The target is a bacterial ATPase.

Target sequence: MQNYADQVNLHARIYAMKGRLLSLRDYASIVREKHTFALKPSNVHDLIEAKEKLFREQIAPVIELAEAYDKYAPIFLAYLRQFEVHNAKILLIKAAGKESLEQWYDIAPFSTLEKNLLNKNLTLAEVMSLLADTYPGNDFKPVSSYLRMAINLDIRAARNIFNSSFLISDQGRKEFHEMMLKRIAVLAVIWSYRLRIYHQWSENNIRLYLEKFNNLFDVNVESRICTLQEELKQHIDKLRKSGEQEPSVIDIEHHLEHNYYVWVSFMFHRDFHSIYCVVAYLWLLFYQIKNLFRIIDGRRFGLSDDAILNKMICNQ

Starting binder sequence: MTKKEKKKEAKKILKEFRKELRKMIKNGASIEEILKLASKFRDRAKELGSEEARARIVRELMDYLRPI

Predicted starting complex, target first:
């Protein structure tokens, strides 16, 4: 019964790991102690270095899971490789002649992009060729801009995690599917607002993008996108009626991410024998990493403790 | 300043920041130039006594500087 013993062992580890996730009280302790977690970064280099070190510490247990459980490794590898999309985006932005404040996500020993690529002064054509070799498939067809390529990388990473559910016959695959379809819908809606507000895309071009986004999956994600768009419209309308400031992209993103976190956190406790609890944990950890990055950013830029803590996405 | 006047002035600071930030990004400004702009507007928000406006400037800055 090796597969059954591995399943039981994995779920026991996942519940222990979930129990170590930080609460709002833990984040408050970190922020208010000021020197126990990370020094205030004095410059951009220190900011990036602090985040890279933190990421490595936070993701190490997931790397261990990928090494320990051959049957479940495809789930963990797909999750880890989504972080390499950020690395690919850094390469794209640099090749486009721009700088980034973003940290490199080191997922060794599973890396497929090495950090020293940043030192090679690659052209955009060279980066696109490298990424096509690293991530083969139709999602890297020639595109008119690196913005469209970056979006395709996000879609591909989400699709890869979704597809990892078909490699596992364990209980809870339908819930794993739904969790990933909801995540994909959140991603699609966030990008629609980024395209509108930051890149001034027309409503017609955004609609065509969302239709293409729907068509990249074998399952209908459209209903989840429509549900989120409707909820968000109602949320924005409430803010407008109350005389509140018009929500920015960061307000919209935070609202959608917070609601996804709450749903995922609720789902974690429904059935501890189901594979979707593993994926739920992975998303809860994702939010912990982002919360810790928000603390580092807030300290670098001189935010008050309360301003930092007000935006944590976590258990109360 | 009244609480209402302070809130309206904070809203103006944020609107100006967004306008100037968009101009700088469109014109290919360096990260150092953008951080200097953000520092200027954070100082204005601090002088106003609006921690909410200060925090929002930082969060919007980081979102604009995020890779595509």
């Amino acid at each position: 019964m090796q597969n059954y013993a591995d399943q039981v062992n994995l779920h026991a580890r996942i519940y222990a790991m979930k129990g170590r996730l930080l609460s709002l009280r833990d984040y408050a302790s970190i922020v208010r102690e000021k020197h126990t977690f990370a020094l205030k970064p004095s410059n951009v280099h220190d900011l990036i270095e602090a985040k890279e070190k933190l990421f490595r510490e936070q993701i190490a247990p997931v790397i261990e899971l990928a090494e320990a459980y051959d049957k479940y490794a495809p789930i963990f590898l797909a999750y880890l490789r989504q972080f390499e999309v950020h690395n690919a985006k850094i390469l794209l932005i640099k090749a486009a002649g721009k700088e980034s404040l973003e940290q490199w996500y080191d997922i060794a020993p599973f890396s497929t992009l090495e950090k020293n690529l940043l030192n090679k002064n690659l052209t955009l054509a060279e980066v696109m060729s490298l990424l096509a070799d690293t991530y083969p498939g139709n999602d890297f067809k020639p595109v008119s801009s690196y913005l469209r390529m970056a979006i395709n990388l996000d879609i591909r990473a989400a699709r890869n995690i979704f597809n990892s559910s078909f490699l596992i016959s364990d209980q809870g695959r339908k819930e794993f599917h739904e969790m990933m379809l909801k995540r994909i819908a959140v991603l699609a809606v966030i990008w629609s607002y980024r395209l509108r507000i930051y890149h001034q895309w027309s409503e017609n071009n955004i609609r065509l993008y969302l239709e293409k986004f729907n068509n990249l999956f074998d399952v209908n994600v459209e209903s989840r996108i429509c549900t989120l768009q409707e909820e968000l419209k109602q949320h924005i309308d409430k803010l407008r009626k109350s005389g509140e400031q018009e929500p920015s992209v960061i307000d919209i993103e935070h609202h959608l991410e917070h609601n996804y976190y709450v749903w995922v956190s609720f789902m974690f406790h429904r059935d501890f024998h189901s594979i979707y609890c593993v994926v739920a944990y992975l998303w809860l950890l994702f939010y912990q990493i982002k919360n810790l990055f928000r603390i580092i950013d807030g300290r670098r830029f001189g935010l008050s403790d309360d301003a930092i803590l007000n935006k944590m996405i976590c258990n109360q | 300043m009244t609480k209402k006047e302070k809130k309206k002035e904070a809203k103006k600071i944020l609107k100006e920041f967004r306008k100037e930030l968009r101009k700088m990004i469109k014109n290919g400004a360096s990260i150092e130039e953008i951080l200097k702009l953000a520092s200027k507007f954070r100082d204005r928000a601090k002088e106003l006594g609006s921690e909410e406006a200060r925090a929002r400037i930082v969060r919007e800055l980081m979102d604009y500087l995020r890779p595509i």

All structures and outcomes here were predicted computationally, and none has been tested experimentally.

The first trial combined Ile31Gly and Val58Ala, and computed binding was far weaker than for the starting design, which remained the incumbent. Ile31, in the binder's second helix, had rested against the target's Glu99–Leu101 loop, and Val58, in the third helix, against target Phe301 and Leu303. The variant could not be placed reliably. Both replacements removed nonpolar surface, and glycine can destabilize a helix, but their effects could not be separated.

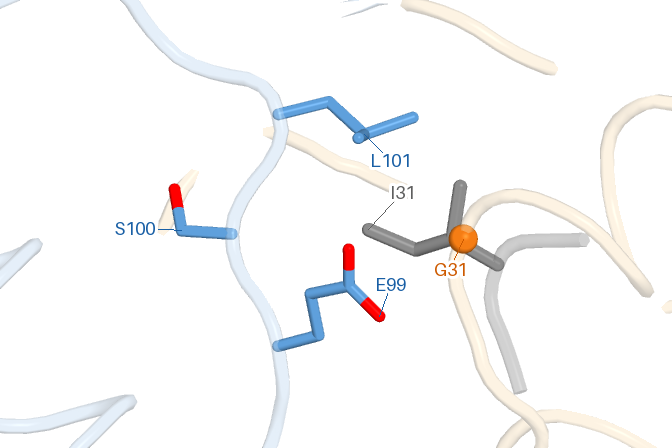
Ile31Gly beside target Glu99, Ser100 and Leu101, with the old side chain gray, the new one orange and target residues blue. Only one of the repeated predictions is pictured each time, with dashes for its possible hydrogen bonds; the text follows the consensus of the predictions, so the two can differ.

Our calculations indicated that Val58Tyr, Asp63Ile, Arg66Lys and Ile68Val together strongly disfavored complex formation, and they were dropped. No dependable binding mode emerged. The binder's Asp63 had formed a salt bridge with target Arg194 and a hydrogen bond with Tyr198, which an isoleucine side chain cannot do. Tyrosine may also have crowded Val58's site, while the tail replacements altered residues touching target Glu253 and Leu147.

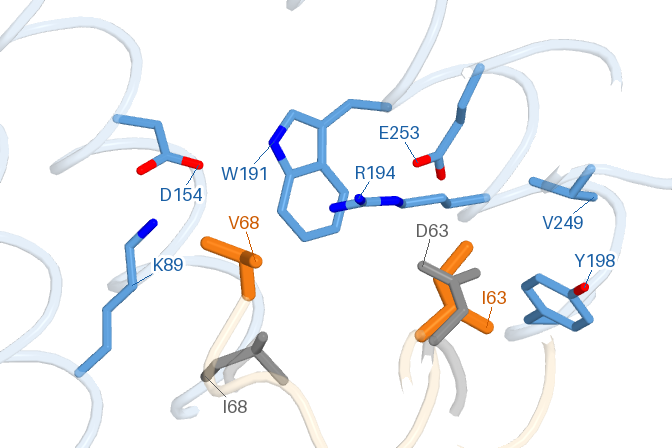
Ile68Val and Asp63Ile, with target residues including Lys89, Trp191, Arg194 and Tyr198.

Our model estimated that Arg56Ser diminished binding, so the incumbent stood. From the binder's third helix, Arg56 had formed a salt bridge with target Asp251. Serine, short and uncharged, made no lasting contact, and binder Met62 also lost touch with target Leu101.

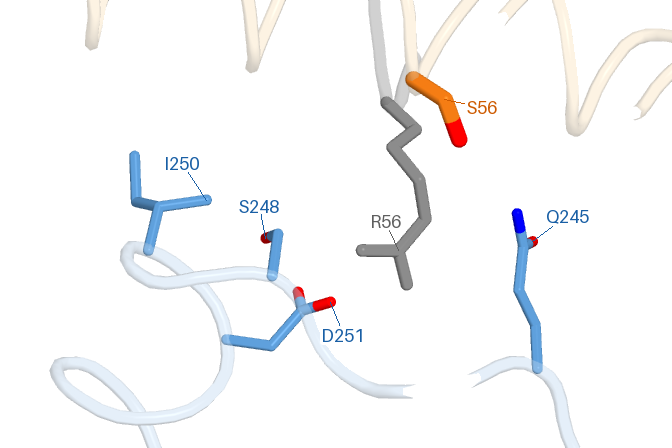
Arg56Ser near target Ser248, Ile250 and Asp251.

Predicted binding by the Arg56Phe variant trailed far behind the incumbent's, and it too was discarded. No credible complex was obtained. As neither a small polar residue nor a large aromatic one could stand in for arginine, the positive charge facing target Asp251 was probably what mattered.

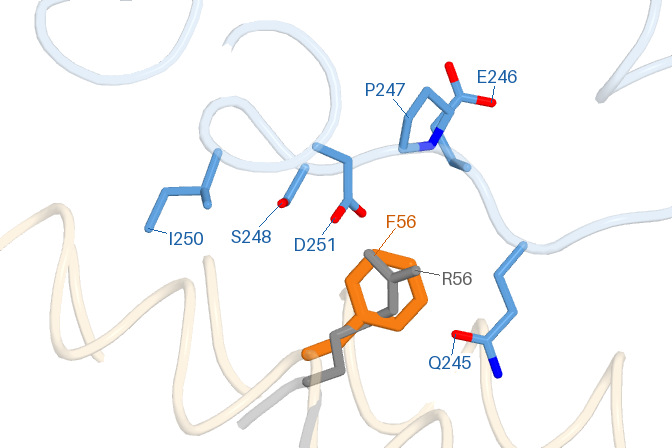
Arg56Phe near target Gln245, Ser248, Ile250 and Asp251.

For Met62Phe, the computed result was tighter binding, making this variant the incumbent. In the third helix, methionine had touched target Leu101 and Phe301. Phenylalanine kept both and also reached Leu47 and Asp297, suggesting that its rigid ring filled this largely hydrophobic site more completely. The binder's Ile68 meanwhile shifted from target Tyr146 and Ala150 toward Ile151 and Leu195.

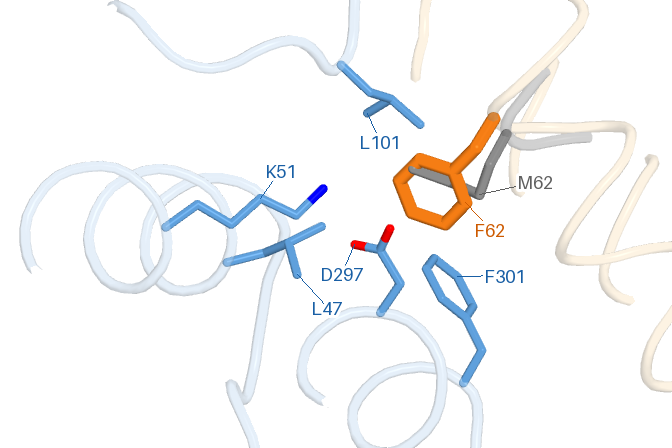
Met62Phe among target Leu47, Leu101, Asp297 and Phe301.

Our calculations indicated that Ile68Phe disfavored complex formation, and isoleucine was retained. This C-terminal binder residue had nestled against target Leu147, Ile151, Arg194 and Leu195. Phenylalanine lay against Lys89 and Trp191 instead, and the backbone hydrogen bond moved from Lys89 to Arg194. In this setting, the new contacts apparently did not repay the lost aliphatic packing.

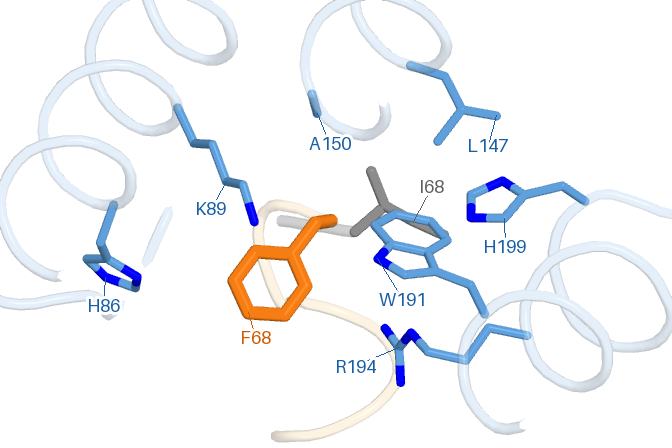
Ile68Phe with target residues including Lys89, Leu147, Trp191 and Arg194.

Our model estimated that Arg59Thr sharply diminished binding, and it was rejected. The third helix's Arg59 had lain against target Ile250 and Lys311, despite like charges nearby at Lys311 and Arg294. Threonine relieved that repulsion but reached only Ile250, and backbone-mediated hydrogen bonds from binder Glu51 to target Ser304 and from binder Asp63 to target Arg194 disappeared. Side-chain reach may have mattered here, and threonine also suits helices poorly.

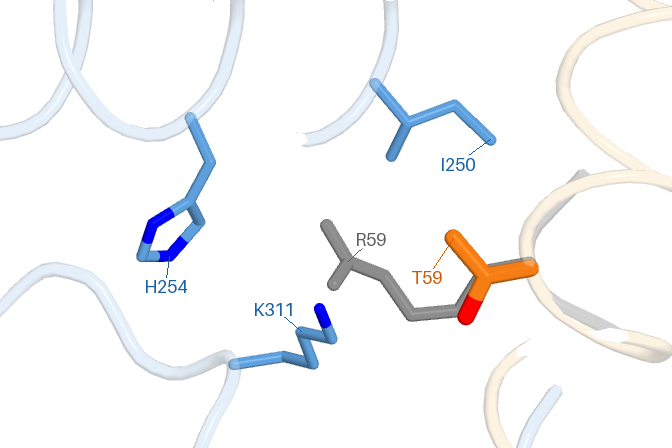
Arg59Thr beside target Ile250, His254 and Lys311.

Predicted binding by the Ser39Asp variant surpassed that of the incumbent, which it replaced. Neither serine nor aspartate at this second-helix position touched the target consistently, so the contacts offered no explanation.

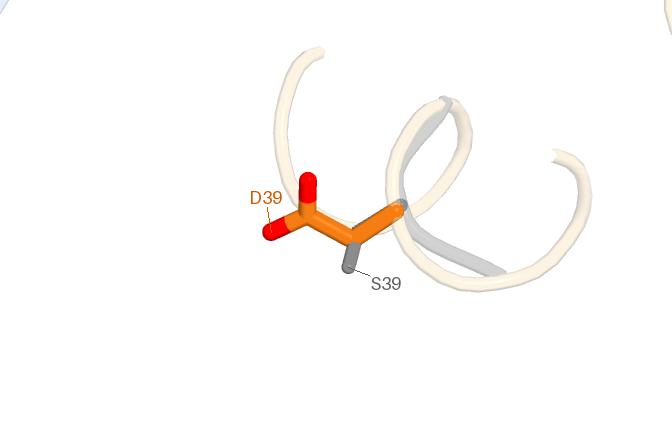
Ser39Asp, with no target residue close enough to be drawn.

Computed binding was essentially unaltered by Ile31Ala, which was not adopted. Isoleucine had touched target Glu99 and Leu101, whereas alanine met Val44 and hydrogen-bonded to Glu99 through its backbone. Binder Glu32 gained contacts with target Asn43 and Val44, while packing was lost at Phe301, Leu303 and Ser304. Gains and losses seemed to cancel, so bulk at position 31 looked dispensable.

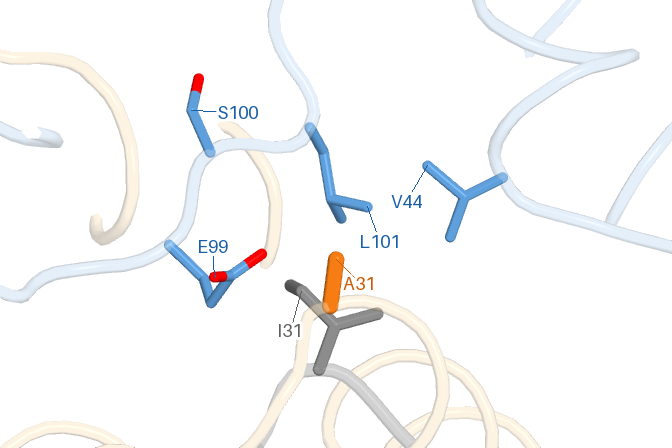
Ile31Ala beside target Val44, Glu99, Ser100 and Leu101.

Our calculations indicated that Lys11Arg, Ile31Leu, Arg42Val and Arg59Glu jointly favored complex formation, and all were carried forward. Glu59 reached target Ile250 and turned the repulsion with Lys311 into a salt bridge. Leu31 added target Val44 and Ser100 to its neighbors, and binder Glu32 engaged Asn43 and Val44. Conversely, Val42 gave up arginine's hydrogen bond to the target's Phe301 backbone, and Arg11, in the first helix, only grazed target Gln245. The charge reversal was a plausible contributor, but it was never tested alone.

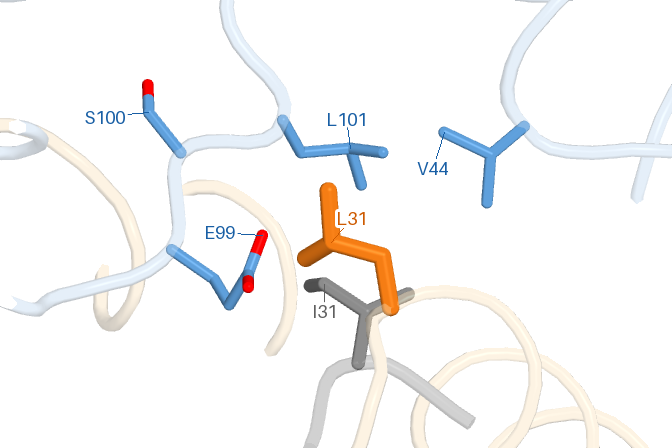
Ile31Leu beside target Val44, Glu99, Ser100 and Leu101.

Our model estimated that Leu31Trp, Glu60Lys, Leu61Ser and Phe62Lys together greatly diminished binding, so none was kept. The binder's position was left uncertain. Its Leu61 and Phe62 had both covered target Leu101 and Phe301, a greasy surface ill suited to serine or lysine. Tryptophan's bulk near target Val44, or the charge reversal near Ile250, could also have contributed.

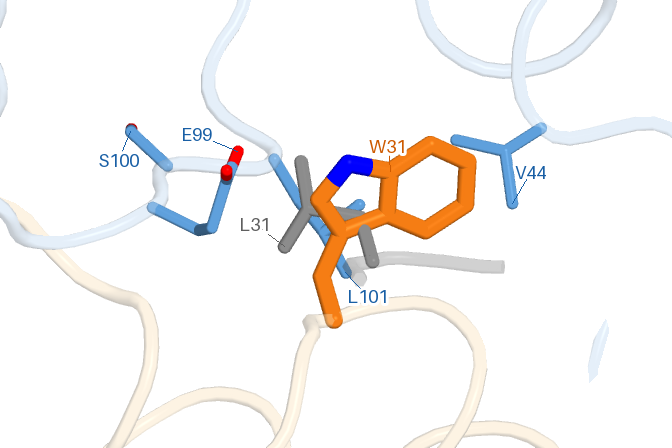
Leu31Trp beside target Val44, Glu99, Ser100 and Leu101.

Predicted binding by the variant bearing Leu35Met, Glu51Tyr, Glu60Lys and Ile68Met fell far short of the incumbent's, and it was set aside. Met35 added a contact with target Phe301, but Tyr51 lost the hydrogen bond to target Ser304, Lys60 left Ile250, and Met68 exchanged Leu147 and Arg194 for His199 while still touching Trp191. Binder Glu32 also released target Asn43 and Val44. These scattered losses implicated no single replacement.

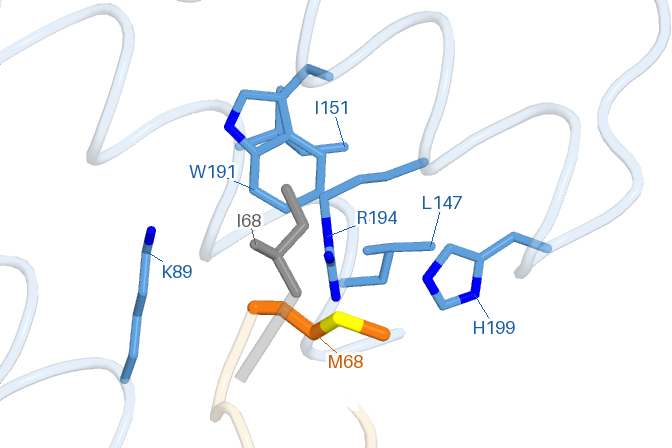
Ile68Met with target residues including Leu147, Trp191, Arg194 and His199.

When Ile68Phe was tried on this later incumbent, computed binding was about the same, and isoleucine again stayed. This time the ring preserved the contacts with target Leu147 and Trp191 and added Ala150, although the backbone hydrogen bond to Arg194 was lost. Holding on to Leu147 may explain why it cost less than before.

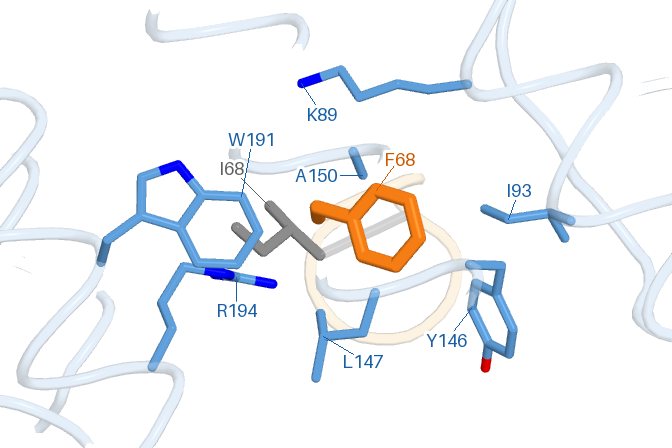
Ile68Phe with target residues including Leu147, Ala150, Trp191 and Arg194.

Our calculations indicated that Leu31Ala with Ala55Val favored complex formation, and both were kept. Ala31 gave up target Ser100 and Leu101 but retained Val44 and formed a backbone hydrogen bond to Glu99. Binder Leu35 moved from target Leu101 to Asn43, Arg300 and Phe301, while Val55, in the third helix, only brushed Leu303, Ala307 and Lys311. The smaller residue may have let the second helix settle differently, though alanine alone had been neutral earlier, so the credit belonged to the pair.

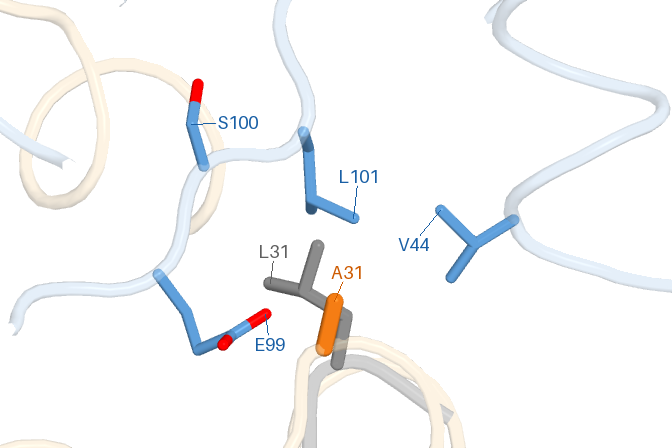
Leu31Ala beside target Val44, Glu99, Ser100 and Leu101.

This variant was the best overall, with a confidently modelled interface and far better predicted binding than the start. It carried Lys11Arg, Ile31Ala, Ser39Asp, Arg42Val, Ala55Val, Arg59Glu and Met62Phe, and its Asp39 now formed a salt bridge with target Arg300.

Final binder sequence: MTKKEKKKEARKILKEFRKELRKMIKNGASAEEILKLADKFVDRAKELGSEEARVRIVEELFDYLRPI

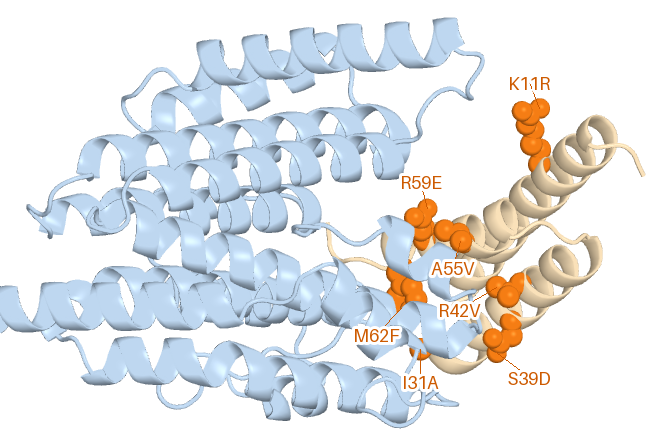
The whole final complex, with the target pale blue, the binder pale orange and side chains that differ from the start as orange spheres.

For this target, the predictions favor a hydrophobic center, with binder Leu35, Val58, Leu61 and especially Phe62 gathered around the target's Phe301 and Leu101 patch. Around it they favor complementary charges: binder Arg56 opposite target Asp251, Glu59 opposite Lys311, Asp63 opposite Arg194 and Asp39 opposite Arg300, with Glu51 hydrogen-bonding to Ser304. Of these, Arg56 and Asp39 have support from single replacements. Position 31 accepts alanine or a larger aliphatic residue, and position 68 suits a hydrophobic one that reaches target Leu147, with isoleucine the safest. The predictions argue against removing the positive charge at 56 or placing threonine at 59 and, less directly because those changes came in groups, against polar residues in the hydrophobic center or lysine at 60.